A tyrosine on one of the target's strands lends its aromatic ring and hydroxyl group to this binding site, among neighbouring loops and helices. The target is an N-acetyltransferase domain-containing protein, possibly just one domain of it, and the binder is a 65-residue minibinder.

Target sequence: MLAIVRRYEAAGFRAWPAAAVHYDGTWVVRLTAGHPAKRLNSVNPLDPGDIQHIAERIGRASRRFDAYGRPLTFRISPLSGPDLSRHLDKEGWSIFDESLVMRLPLADAQLDPAMDQIPLKDISRFIGASLKVSGSDVALRPGLSEIIGAIQPEAGLFALEEGSEPLATLICVHDGDLAGLFEIATDRSVRNQGHGRNLILSALKWARLRGAREAWLQVEAGNAPALALYRSLGFEEVYRYHYRRPSGA

Starting binder: GFTDEDLKRLLRMFMVLAAEKGDEELAREFYDAFRRSNRDEFYRELVKILKKNGVDVYDDDEDEE

That tyrosine is the target's Y23. The binder meets the site with its first helix and a loop near its C-terminus. Each mutant carries one replacement in the binder and is compared with the baseline, the best design up to that point. Nothing here is measured in a lab: all structures and outcomes are computed.

## V16→M

The binder's V16, in the first helix, rests against the target's T26 and L46. Does V16→M gain or lose predicted affinity?

It loses affinity in the prediction, and the mutant cannot be placed reliably on the target. Methionine is also hydrophobic, so its longer, unbranched shape may be the difficulty.

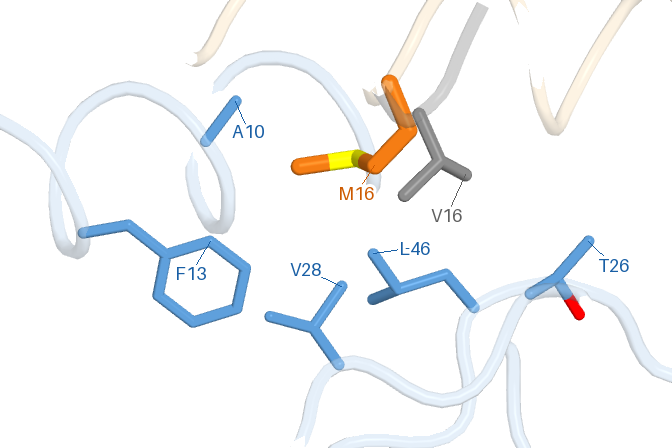
V16→M near the target's A10, F13, T26, V28 and L46, with the old side chain gray, the new one orange and target residues blue. Throughout, dashed lines are the polar contacts of just the one model drawn; the text counts only contacts that most of the models share.

## D60→P

The binder's D60 lies in the C-terminal loop and makes no lasting contact with the target. Would D60→P be worth keeping?

No, predicted binding declines, and the binding mode becomes uncertain. Contacts do not explain this, though proline may restrict the loop's backbone unfavorably.

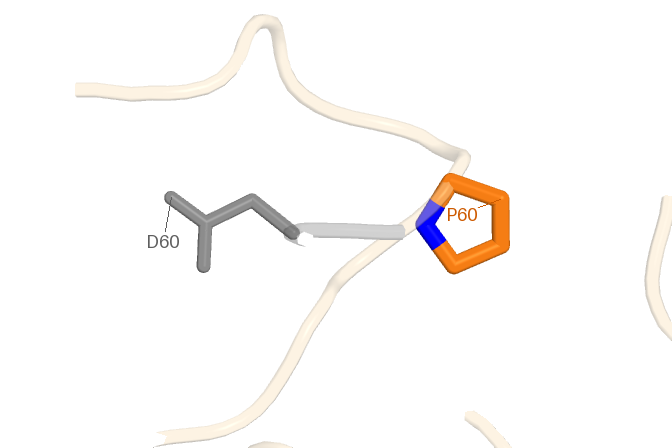
D60→P laid onto the earlier design's pose, with no target residue close enough to draw.

## D59→E

Next door, the binder's D59 also stays clear of the target. Is D59→E predicted to bind more strongly or more weakly?

Neither, it is about on par, so aspartate stays. Glutamate keeps the negative charge and, despite its extra length, finds no regular partner.

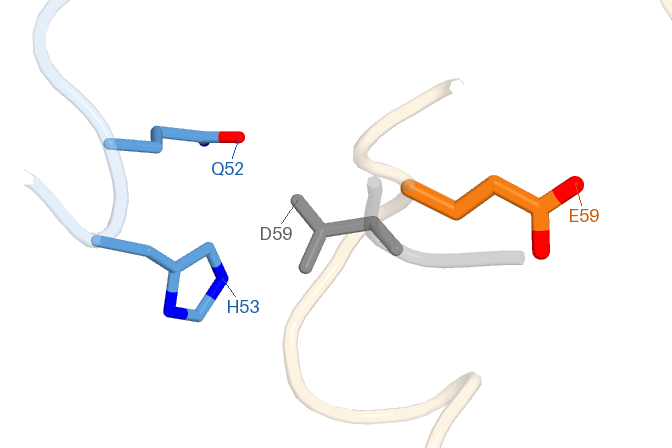
D59→E near the target's Q52 and H53.

## R9→Y

R9, in the binder's first helix, just grazes the target's Q52. What does R9→Y do to predicted affinity?

Affinity falls, and the model finds no dependable arrangement for the pair. A stiff ring may suit this polar spot less well than a flexible, charged chain, although so faint an original contact offers little evidence.

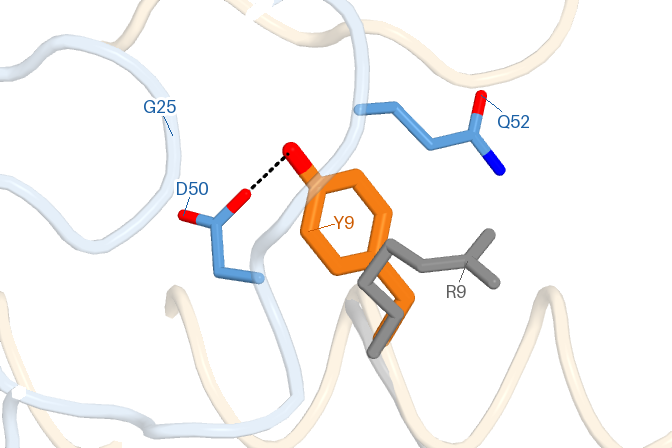
R9→Y near the target's G25, D50 and Q52.

## D59→L

Back in the binder's loop, D59 has no regular partner on the target. Is D59→L worth adopting?

Yes, predicted binding improves, and this mutant becomes the baseline. Leucine forms no lasting contact either, so the cause is unclear. Since glutamate made little difference, removing charge from this very acidic tail, or adding hydrophobic character, may be what helps.

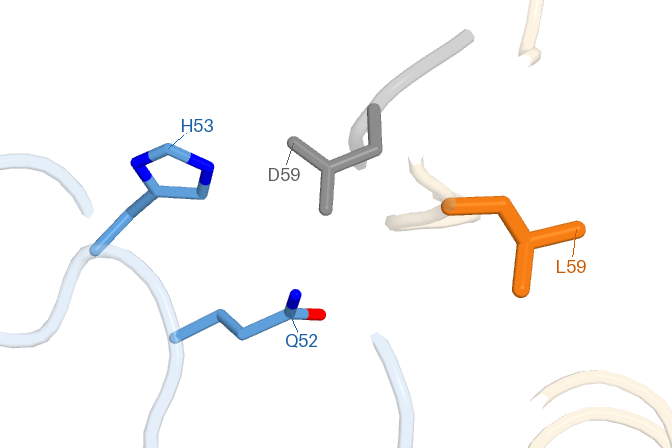
D59→L near the target's Q52 and H53.

## R12→W

The binder's helical R12 lies against the target's D47 and forms a salt bridge with it. Is R12→W a stronger or weaker binder in the prediction?

Weaker, with no trustworthy placement on the target. Tryptophan removes the charge and adds a broad, rigid ring, and this mutant alone cannot tell us which matters.

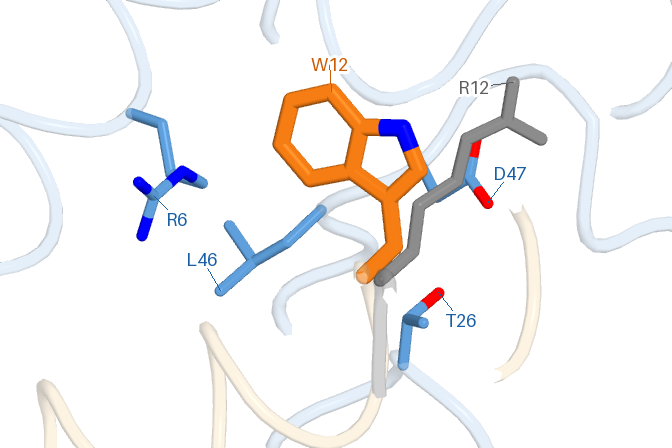
R12→W near the target's R6, T26, L46 and D47.

## E20→T

E20, further along the binder's helix, leans on the target's F13 and Y23. Does E20→T raise or lower predicted affinity?

It raises it by a large margin, and T20 joins L59 in the baseline. Threonine keeps both aromatic neighbours, adds contact with the target's A10 and hydrogen-bonds to Y23. Elsewhere, the binder's R9 gains a hydrogen bond to the target's Q52, and the binder's V55 settles against the target's G25.

A small, uncharged side chain probably suits this largely nonpolar patch better than a carboxylate. Threonine offers both a methyl group for packing and a hydroxyl for the tyrosine.

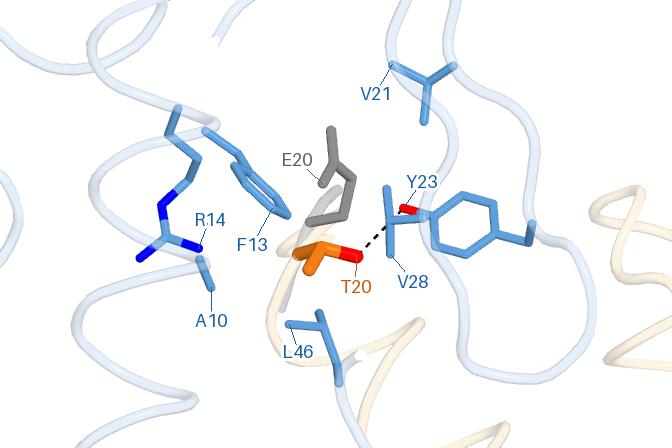
E20→T among the target's A10, F13, R14 and Y23.

## D56→E

The binder's loop residue D56 makes backbone-to-backbone hydrogen bonds with the target's Y23 and G25. It also hydrogen-bonds to the target's H22 and sits near the like-charged D24. Would D56→E be worth keeping?

Not especially, as predicted binding hardly moves, so D56 remains. Glutamate gives up the H22 bond and lies against D24, while the backbone bonds persist. These do not involve the side chain, which likely explains the tolerance.

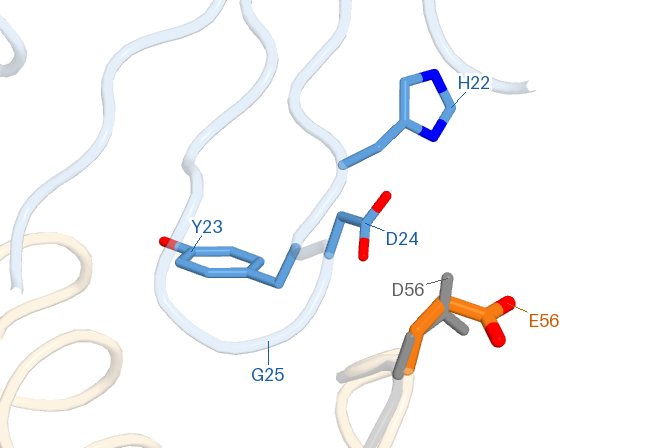
D56→E beside the target's H22, Y23, D24 and G25.

## E62→G

E62, in the binder's acidic tail, does not engage the target. Is E62→G expected to be stronger or weaker than the baseline?

Neither, and it is not carried forward. Glycine makes no lasting contact either. Evidently, removing a negative charge from the tail does not always help.

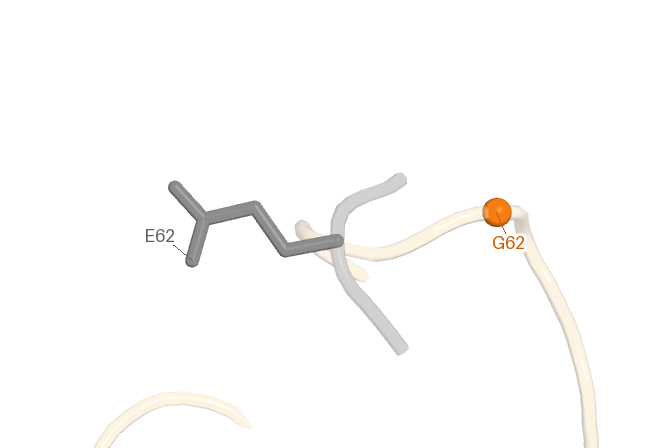
E62→G with the old binder laid onto the new pose and no target residue close enough to draw.

## R12→K

In the present baseline, the binder's R12 touches the target's D47 without a salt bridge. Does R12→K gain or lose predicted affinity?

Neither, affinity is conserved in the model, and arginine stays. Lysine keeps the contact and forms a salt bridge with D47, while the binder's R9 loses its hydrogen bond to the target's Q52. The changes may offset each other, or both may matter little.

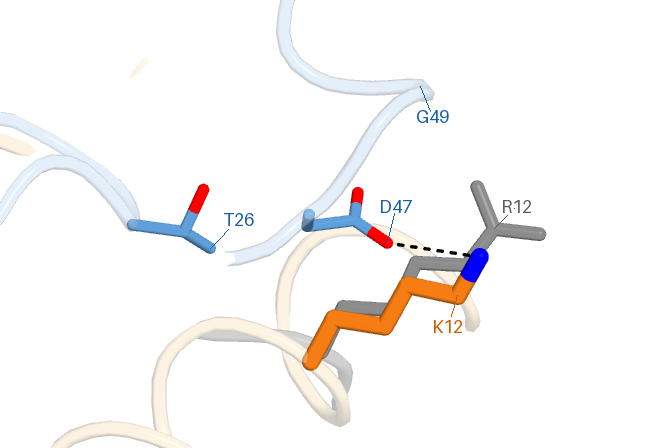
R12→K near the target's T26, D47 and G49.

## R12→M

Starting again from the binder's R12 against the target's D47, would R12→M be a useful replacement?

Not particularly: predicted binding is much the same, and the baseline stands. Methionine touches the target's R6 and T26 as well as D47. Positive charge therefore looks dispensable here, with a long, flexible chain apparently enough.

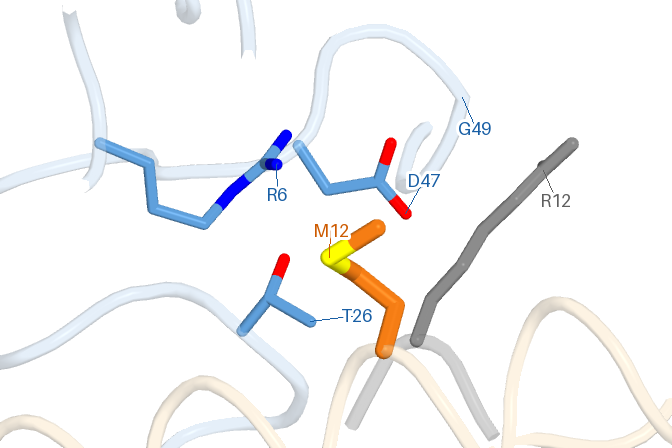
R12→M near the target's R6, T26, D47 and G49.

## V16→E

The binder's V16 still nestles against the target's T26 and L46. Is V16→E predicted to be stronger or weaker?

Far weaker, and the model no longer settles on a convincing complex. Glutamate is longer than valine and would bring a charge up against leucine, where shedding its surrounding water is probably costly.

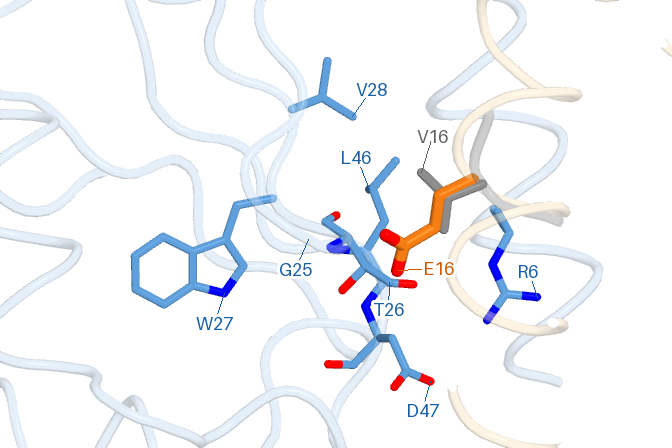
V16→E laid onto the earlier design's pose, near the target's T26, V28, L46 and D47.

## M13→Q

M13, in the binder's helix, covers the target's G25 and T26. How does M13→Q affect predicted affinity?

It leaves it about unchanged, so methionine is retained. Glutamine covers the same residues, and the binder's Y58 picks up contact with the target's H53. The two side chains have similar reach, which seems to count for more here than polarity.

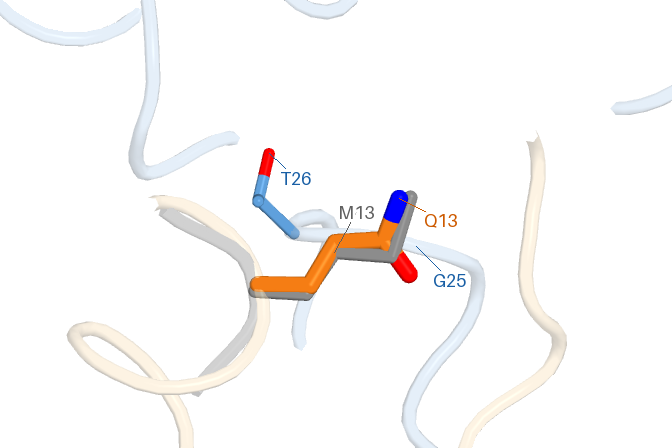
M13→Q beside the target's G25 and T26.

## V16→A

V16→A shortens the binder side chain that meets the target's T26 and L46. Is it worth keeping?

No, predicted binding drops sharply. Alanine only brushes the target's Y23, V28 and L46. The binder also loses the contacts of R9, T20 and V55 with the target's Q52, A10 and G25, respectively. Its Y58 reaches the target's H53, but its R12 comes near the like-charged R6 of the target.

Alanine probably leaves the space underfilled, unsettling the wider interface. Together with methionine and glutamate, it points to a need for valine's compact, branched, nonpolar shape.

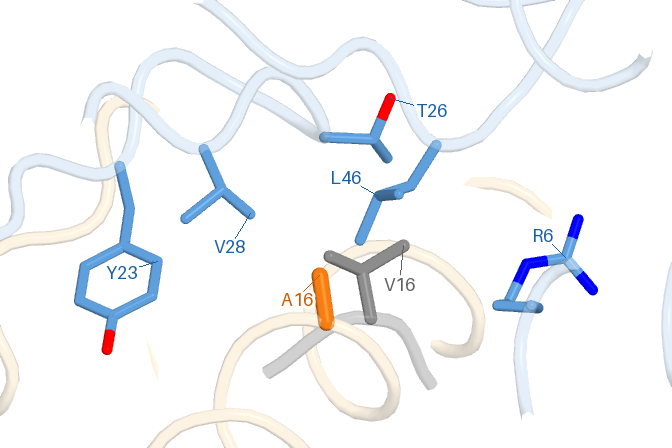
V16→A among the target's R6, Y23, T26, V28 and L46.

## R12→Y

With the binder's R12 still resting on the target's D47, does R12→Y make a stronger or weaker predicted binder?

Weaker. Tyrosine keeps the D47 contact, while the binder's R9 loses its hydrogen bond to the target's Q52. Lysine lost that bond too without penalty, and methionine did without the charge. The likelier problem is a bulky, rigid ring, which tryptophan shares.

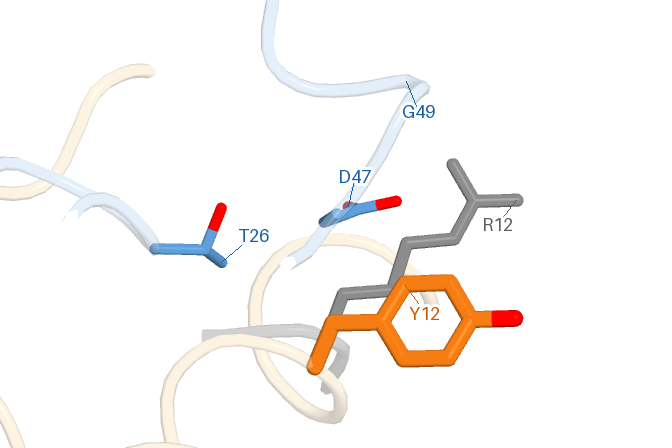
R12→Y near the target's T26, D47 and G49.

## L7→I

L7 belongs to the binder's first helix but has no sustained contact with the target. Does L7→I gain or lose predicted affinity?

It gains affinity in the prediction and becomes the baseline. Isoleucine also stays off the target, so contacts give no explanation. Its different branching might adjust how the helix sits within the binder.

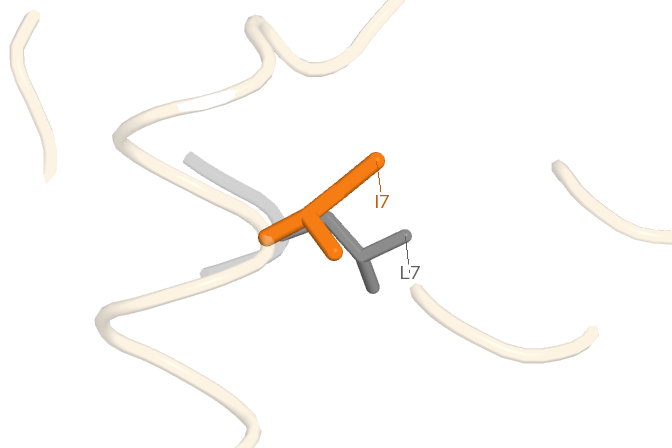
L7→I, with no target residue close enough to draw.

## M15→E

The binder's helical M15 makes only glancing contact with the target's R6. Would M15→E be worth adopting?

Not especially, since predicted binding scarcely changes, and methionine stays. Glutamate could in principle pair with arginine, but it too only skims R6 and forms no salt bridge.

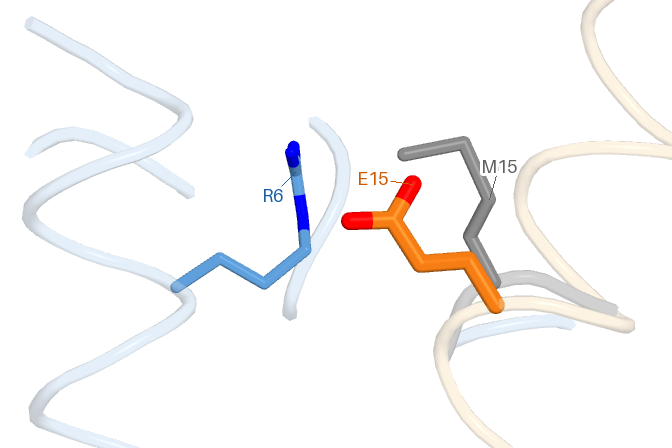
M15→E near the target's R6.

## What this target wants

The best design is L7→I + E20→T + D59→L. It is predicted to bind far better than the starting binder, with a confidently modelled interface.

Final binder: GFTDEDIKRLLRMFMVLAATKGDEELAREFYDAFRRSNRDEFYRELVKILKKNGVDVYLDDEDEE

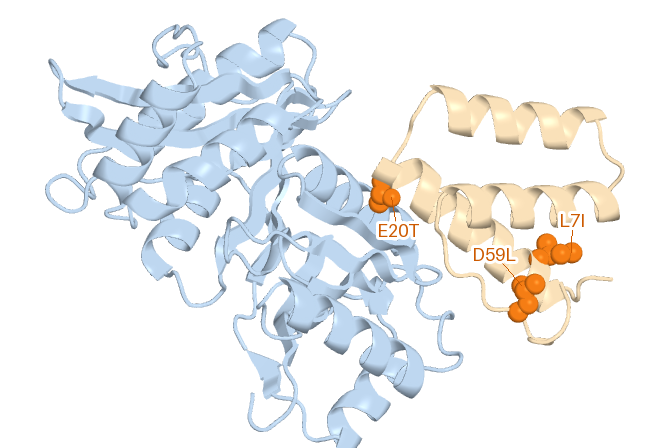
The final complex, with the target pale blue, the binder pale orange and side chains that differ from the start shown as orange spheres.

The predictions favor a closely fitted first helix. At binder position 16, keep valine against the target's T26 and L46, and avoid smaller, longer or charged replacements. At position 20, they favor threonine over glutamate, fitting against the target's A10, F13 and Y23 and hydrogen-bonding to the tyrosine.

Binder position 12, by the target's D47, accepts flexible arginine, lysine or methionine, but disfavors tryptophan and tyrosine. Position 9 does better with arginine, which hydrogen-bonds to the target's Q52, than with tyrosine. Position 13 takes methionine or glutamine over the target's G25 and T26.

In the binder's loop, position 56 holds the target's Y23 and G25 through its backbone and accepts either acidic side chain. Several other binder contacts go untested: L17 with Y23, A19 with R14's backbone-mediated hydrogen bond to it, V55 with Y23 and G25, and Y58 with hydrogen bonds to D24 and R60.

Away from direct contact, the predictions favor isoleucine at binder position 7 and leucine at 59, and disfavor proline at 60, for reasons the interface does not reveal.